Scientist: This site mixes greasy leucine and isoleucine side chains with charged aspartate, glutamate and arginine. How does a binder cover the former without stranding the latter away from water? The target is a Roadblock/LAMTOR2 domain-containing protein, and the binder is a nanobody.

Target sequence: MSRIDQIEQLLKRLVALTPDLEGAILVTLDGLPIASALAGGTDEDRVAAMGAAALATGSRTVSELSRGELEQVLVKGSEGYIVHIAAGREAVLMGISNGLAKLGMILFEMKSTAKELARELA

Starting nanobody: EVQLVESGGGLVQPGGSLTLSCAASGFTFGDSIYAWYRQAPGKKRELVAGIFVSDFAYYADSVKGRFTISRDNAKNSVYLQMNSLRAEDTAVYYCAARDVTGSLFSPPEYWGQGTLVTVSS

Backbone model:
């Protein structure tokens, strides 16, 4: 099984097994998609670019306010969460949930999957 | 002092090929993530290709299948092989580097001065 196939399988498993998580995408720090488990018709390139912009802004904010290094970004909308966490030091796992999601569960499952993804990218 | 120096740009006909090189110096403690960006006149700078420390390569959709990024850690050099060039590939190409031991999620810290690629009949 190829590295990309393994990554896609991990993303699909994350979405399938995590209540109210509707999509996941693994992106580079430059904002390009590596692999995804997103609904059909979703613009992966735009999602990846928006995620990179959010992380750049977050990183600058924590640096300017002397809060260390950015570890994650959470965007809470009225209809759900967009969660960004590091997958190693070279990639980012993004998750998209509906409004019923329990954030603690989302974060727990995504952090576990991000560790597996980092191993596949090493 | 960290420096990135691009070379290999020039004038080429559509369908032609060029190889860009980026020589990196001053990186004494570890590997970096390297990327090629390009900027056409009047356009925003855009990512072309990048390469992880592990040699995992990634590409913008507009260049997949035509461009290949590679790295030679012994020479601290990064390459961009550009095949099947098109007029829309005309741009100044920049090498950029991000130190994996530095701030995670920051934009690339180091940039070259650029090398011009012109694809024209």
């Amino acid at each position: 099984m190829s590295r990309i196939d393994q990554i896609e399988q991990l993303l699909k498993r994350l979405v399938a097994l995590t209540p109210d998580l509707e999509g996941a995408i693994l992106v580079t720090l430059d904002g390009l998609p590596i692999a995804s488990a997103l609904a059909g018709g979703t613009d992966e390139d735009r999602v990846a670019a928006m995620g990179a912009a959010a992380l750049a802004t977050g990183s600058r904010t924590v640096s300017e306010l002397s809060r260390g290094e950015l570890e994650q970004v959470l965007v809470k909308g009225s209809e759900g969460y967009i969660v960004h966490i590091a997958a190693g030091r070279e990639a980012v796992l993004m998750g998209i949930s509906n409004g019923l999601a329990k954030l603690g569960m989302i974060l727990f499952e995504m952090k576990s999957t991000a560790k597996e993804l980092a191993r596949e990218l090493a | 002092e960290v420096q990135l120096v691009e070379s290999g740009g020039g004038l080429v006909q559509p369908g032609g090929s060029l190889t860009l090189s980026c020589a990196a110096s001053g990186f004494t403690f570890g590997d970096s993530i390297y990327a090629w960006y390009r900027q056409a006149p009047g356009k925003k700078r855009e990512l072309v290709a990048g390469i992880f420390v592990s040699d995992f390569a990634y590409y913008a959709d507009s260049v997949k299948g035509r461009f290949t990024i590679s790295r030679d850690n012994a020479k601290n050099s990064v390459y961009l092989q550009m095949n099947s060039l098109r007029a829309e590939d005309t741009a100044v190409y920049y090498c950029a580097a991000r130190d994996v031991t530095g701030s995670l999620f920051s934009p690339p810290e180091y940039w070259g001065q650029g090398t011009l690629v012109t694809v024209s009949s």

Colleague: We can compare each nanobody mutation with the parent sequence, meaning the best design so far. All structures and binding changes here are computed, not measured. Numbering is sequential along each chain, without an antibody scheme.

Scientist: In the binder's CDR3 loop, Leu104 touches target Arg89 and makes a backbone hydrogen bond to target Ser59. Would the leucine 104 to proline variant bind the target better or worse than the parent sequence?

Colleague: Worse than the parent, by prediction. Proline meets target Ala86 and Arg89, but the Ser59 bond disappears, possibly because proline lacks an amide hydrogen and constrains the loop.

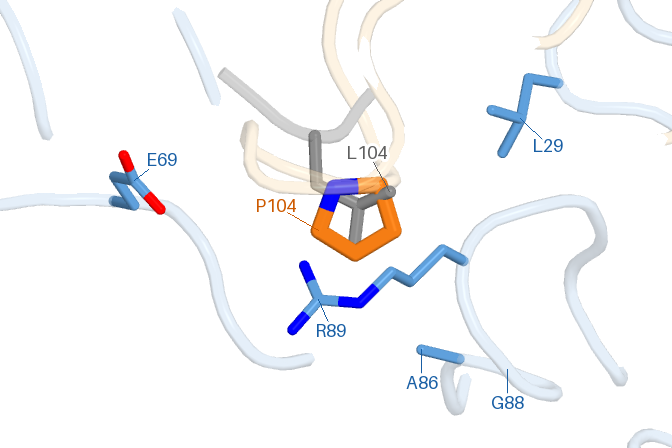
Leucine 104 to proline, with the old side chain gray, the new one orange, and target residues including Ala86 and Arg89 blue. Here and below, any dashes link polar atoms that lie close in one sampled model; a bond that most other predictions lack is treated as absent in the text.

Scientist: Binder Phe105 lies against target Leu29, Leu55, Leu70, Ala86 and Val92. Is it true that phenylalanine 105 to leucine leaves binding unaffected?

Colleague: No, predicted binding drops sharply, and no reliable complex emerges. Being hydrophobic is apparently not enough to stand in for this ring.

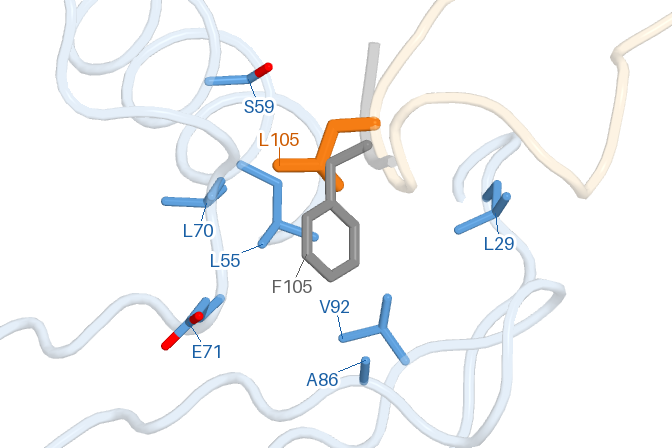
Phenylalanine 105 to leucine, near target Leu29, Leu55, Leu70 and Val92.

Scientist: In CDR2, Phe56 contacts target Arg3, Ile4, Ile34 and Leu121. How would you characterise phenylalanine 56 to arginine?

Colleague: Severely impaired binding is predicted, with the binder's placement uncertain. A positive charge probably sits badly among hydrophobic residues and beside another arginine.

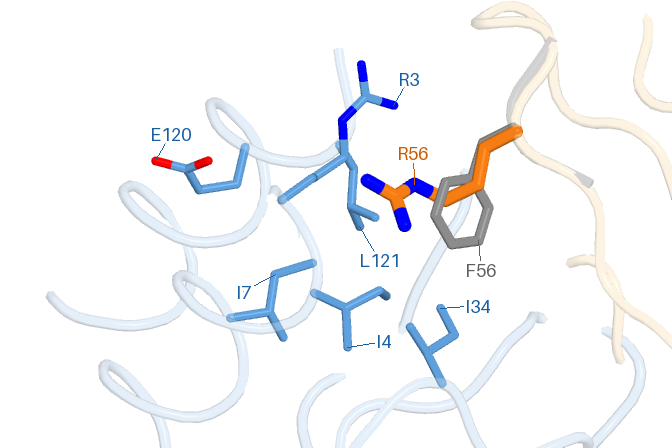
Phenylalanine 56 to arginine, laid onto the earlier design's pose beside target Arg3, Ile4, Ile34 and Leu121.

Scientist: Tyr58, also in CDR2, touches target Thr28 and Leu32 and hydrogen-bonds to target Asp30. Would the tyrosine 58 to alanine variant bind better or worse?

Colleague: Better in the prediction, so it becomes the parent sequence. Alanine keeps the Leu32 contact. In the binder's framework, Tyr37 loses its bond to target Asp30, while Leu47 reaches target Gly31 and Asp61 gains a backbone hydrogen bond to target Asp45. Removing the ring may let the framework settle differently.

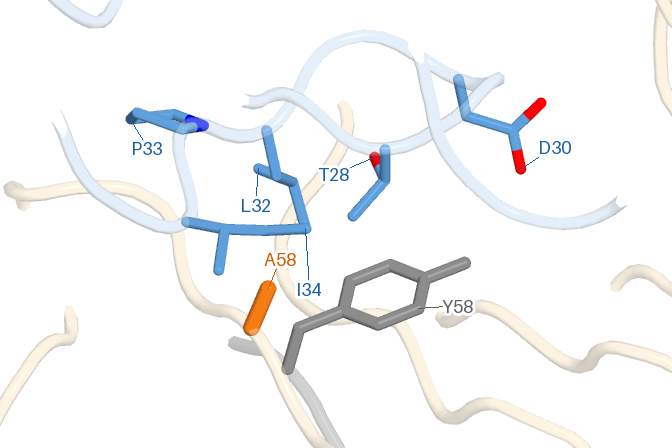
Tyrosine 58 to alanine, near target Thr28, Asp30 and Leu32.

Scientist: Ser103 in CDR3 only grazes target Ser59. Does serine 103 to asparagine leave binding unaffected?

Colleague: Yes, predicted binding is essentially unaffected, and the parent stays. Asparagine hydrogen-bonds to Ser59, but that may merely replace bonds to water.

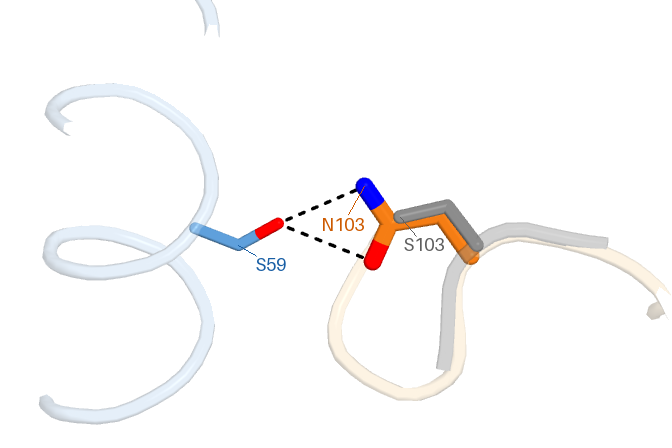
Serine 103 to asparagine, beside target Ser59.

Scientist: Arg98 in CDR3 rests on target Leu29 and forms a salt bridge with target Asp30. Characterise arginine 98 to leucine.

Colleague: Computed binding is greatly impaired, with no dependable pose. Leucine cannot pair with the aspartate, which likely leaves that charge poorly satisfied.

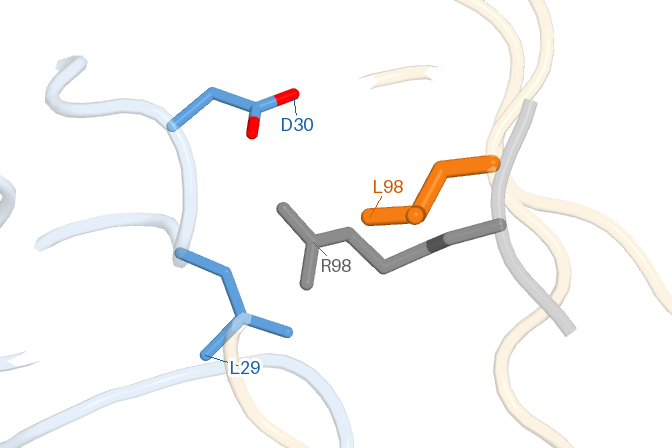
Arginine 98 to leucine, beside target Leu29 and Asp30.

Scientist: Gly102 in CDR3 makes a backbone hydrogen bond to target Arg89. Would the glycine 102 to glutamate variant bind better or worse?

Colleague: Worse, as modelled. That bond survives and binder Phe105 reaches target Glu71, but binder Val100 stops packing against Arg89. Glutamate gains no salt bridge and may restrict a turn that glycine accommodates.

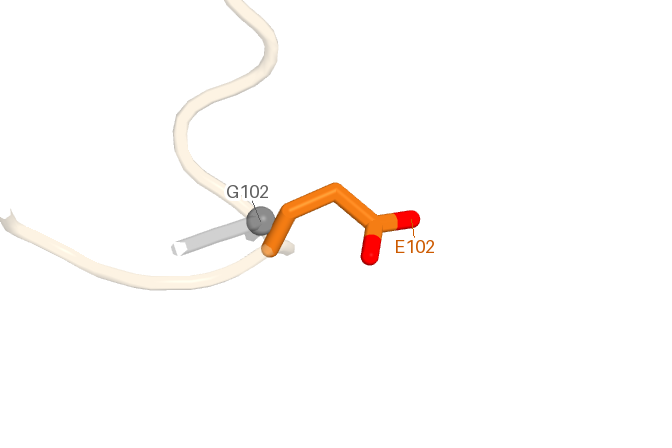
Glycine 102 to glutamate, with no target residue near enough to draw.

Scientist: Back to binder Phe105, on the target's hydrophobic patch around Leu55 and Leu70. Is binding unaffected by phenylalanine 105 to glycine?

Colleague: No, it is predicted to rise, and this step gives the new parent. Glycine only skims the target, but binder Leu104 now contacts Leu55 and Leu70 and makes a backbone hydrogen bond to target Ser59. Binder Val100 and Gly102 lose their backbone bonds to target Arg89. The loop seems to rearrange so that its leucine covers the patch, a shift that glycine may permit where leucine at 105 does not.

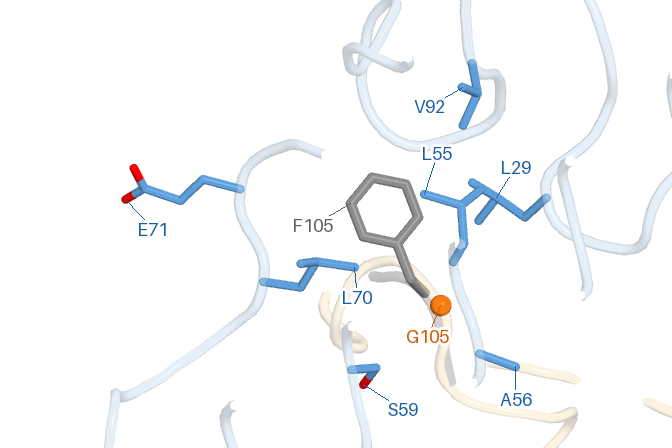
Phenylalanine 105 to glycine, near target Leu55, Ala56, Ser59 and Leu70.

Scientist: Val53 in CDR2 leans on target Glu90 and makes a backbone hydrogen bond to it. What is the outcome of valine 53 to asparagine?

Colleague: Impaired binding is expected. The hydrogen bond remains but the packing goes, suggesting that valine's nonpolar contact with the glutamate matters.

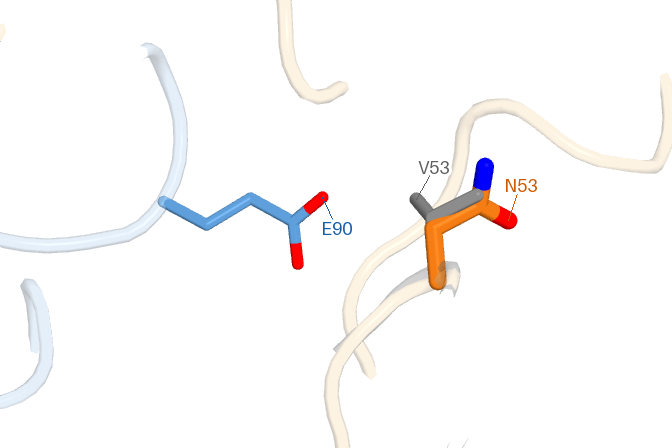
Valine 53 to asparagine, beside target Glu90.

Scientist: Binder Gly105 lightly brushes target Leu55, Ala56 and Ser59. Would the glycine 105 to asparagine variant bind better or worse?

Colleague: Far worse, by prediction. Asparagine packs against Leu55 and Ala56 and hydrogen-bonds to target Ala52 and Ser59, while binder Leu104 loses its own Ser59 bond. The added contacts apparently cannot repay disturbing the loop shape that glycine allows.

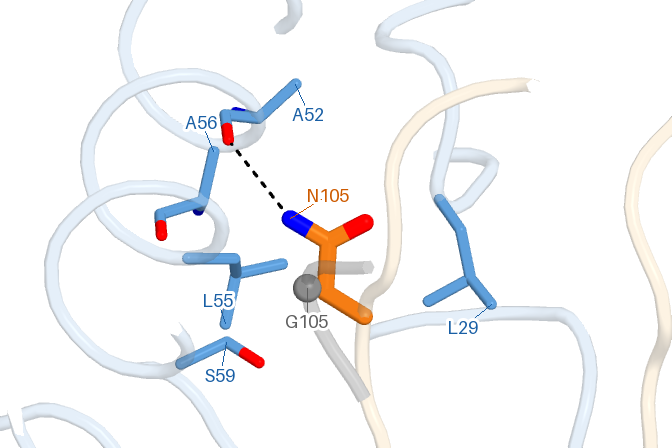
Glycine 105 to asparagine, near target Ala52, Leu55, Ala56 and Ser59.

Scientist: Ser54 in CDR2 hydrogen-bonds to the backbone of target Leu121 and touches the target's terminal Ala122. Does serine 54 to isoleucine leave binding unaffected?

Colleague: No, computed binding falls steeply. Isoleucine contacts target Arg3, Leu121 and Ala122, but the hydrogen bond is gone and binder Phe56 loses touch with target Ile7. Both the missing hydroxyl and the added bulk may contribute.

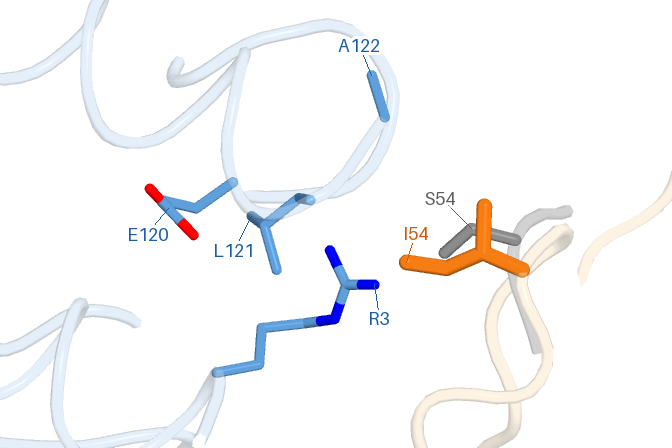
Serine 54 to isoleucine, near target Arg3, Leu121 and Ala122.

Scientist: Binder Phe56 now sits against target Arg3, Ile7, Ile34 and Leu121. Characterise phenylalanine 56 to threonine.

Colleague: Predicted binding is badly impaired, without a trustworthy pose. Threonine is probably too small and polar; like arginine, it lacks the broad nonpolar face this patch seems to need.

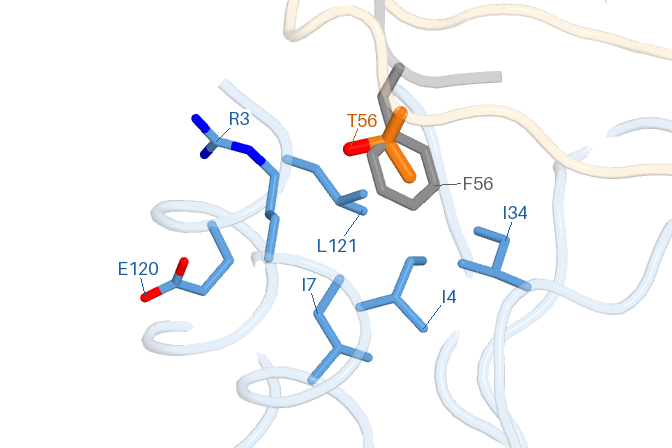
Phenylalanine 56 to threonine, near target Arg3, Ile7, Ile34 and Leu121.

Scientist: Take binder Ser54 again, bonded to the backbone of target Leu121. Would the serine 54 to phenylalanine variant bind better or worse?

Colleague: Much worse in the prediction, with no convincing complex. Together with isoleucine, this suggests that the position calls for a small hydrogen-bonding side chain.

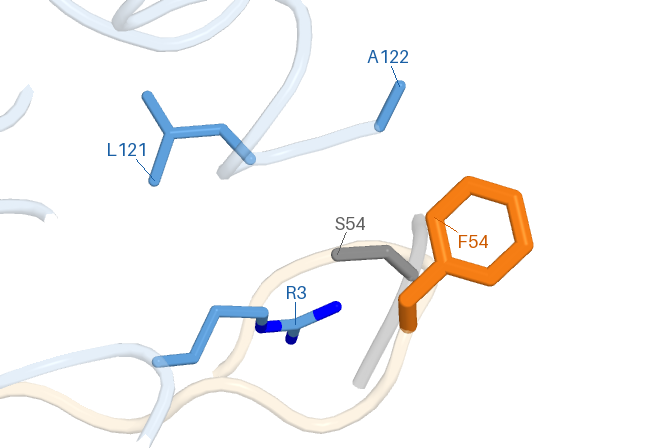
Serine 54 to phenylalanine, near target Arg3, Leu121 and Ala122.

Scientist: Ser106 in CDR3 hardly reaches target Ser59. Is it true that serine 106 to threonine leaves binding unaffected?

Colleague: Yes, modelled binding is about the same, so serine stays. Threonine makes equally faint contact, and its extra methyl presumably finds little to cover.

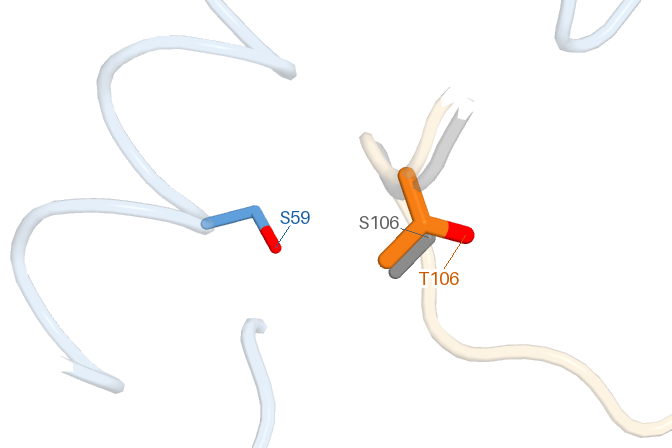
Serine 106 to threonine, beside target Ser59.

Scientist: Phe52 in CDR2 touches target Thr28, Ile34, Glu90 and Leu121. How would you characterise phenylalanine 52 to leucine?

Colleague: Improved binding is predicted, and the mutation is kept. Leucine touches only Glu90, so the contacts do not explain the gain.

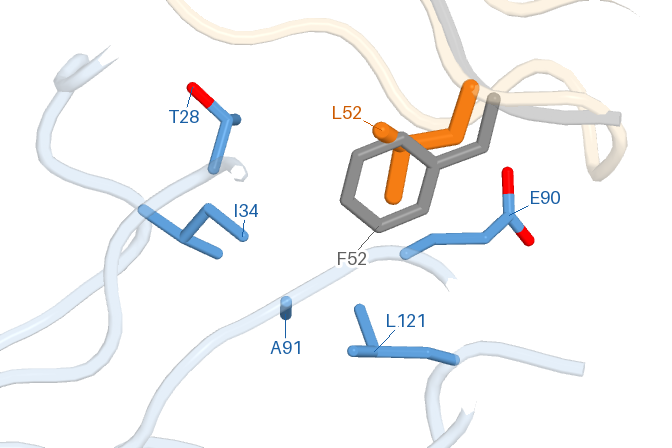
Phenylalanine 52 to leucine, near target Thr28, Ile34, Glu90 and Leu121.

Scientist: Which design comes out best overall?

Colleague: The one combining tyrosine 58 to alanine, phenylalanine 105 to glycine and phenylalanine 52 to leucine. It is predicted to bind far better than the start, with a confidently modelled interface.

Its sequence: EVQLVESGGGLVQPGGSLTLSCAASGFTFGDSIYAWYRQAPGKKRELVAGILVSDFAAYADSVKGRFTISRDNAKNSVYLQMNSLRAEDTAVYYCAARDVTGSLGSPPEYWGQGTLVTVSS

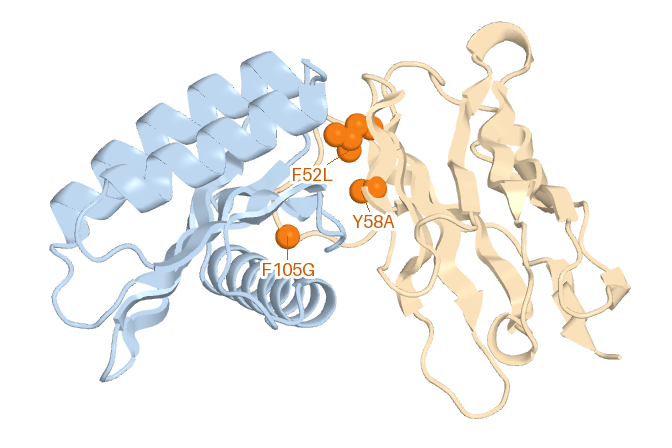
The final complex, with the target pale blue, the binder pale orange and side chains that differ from the start as orange spheres.

Scientist: So what does this target want from a binder?

Colleague: The predictions favor an aromatic ring at binder position 56 against the patch around target Ile7 and Leu121, and arginine at 98 to pair with target Asp30. They favor a small hydroxyl side chain at 54 for the target's backbone, valine at 53 against target Glu90, and leucine at 104 over target Leu55 and Leu70, with glycine beside it at 105.

Less bulk is preferred at binder positions 52 and 58, while the modest changes at 103 and 106 make little difference. The predictions argue against large hydrophobic residues at 54, polar replacements at 53 or 56, losing the charge at 98, and changes likely to hinder CDR3's shape: glutamate at 102, proline at 104, and leucine or asparagine at 105.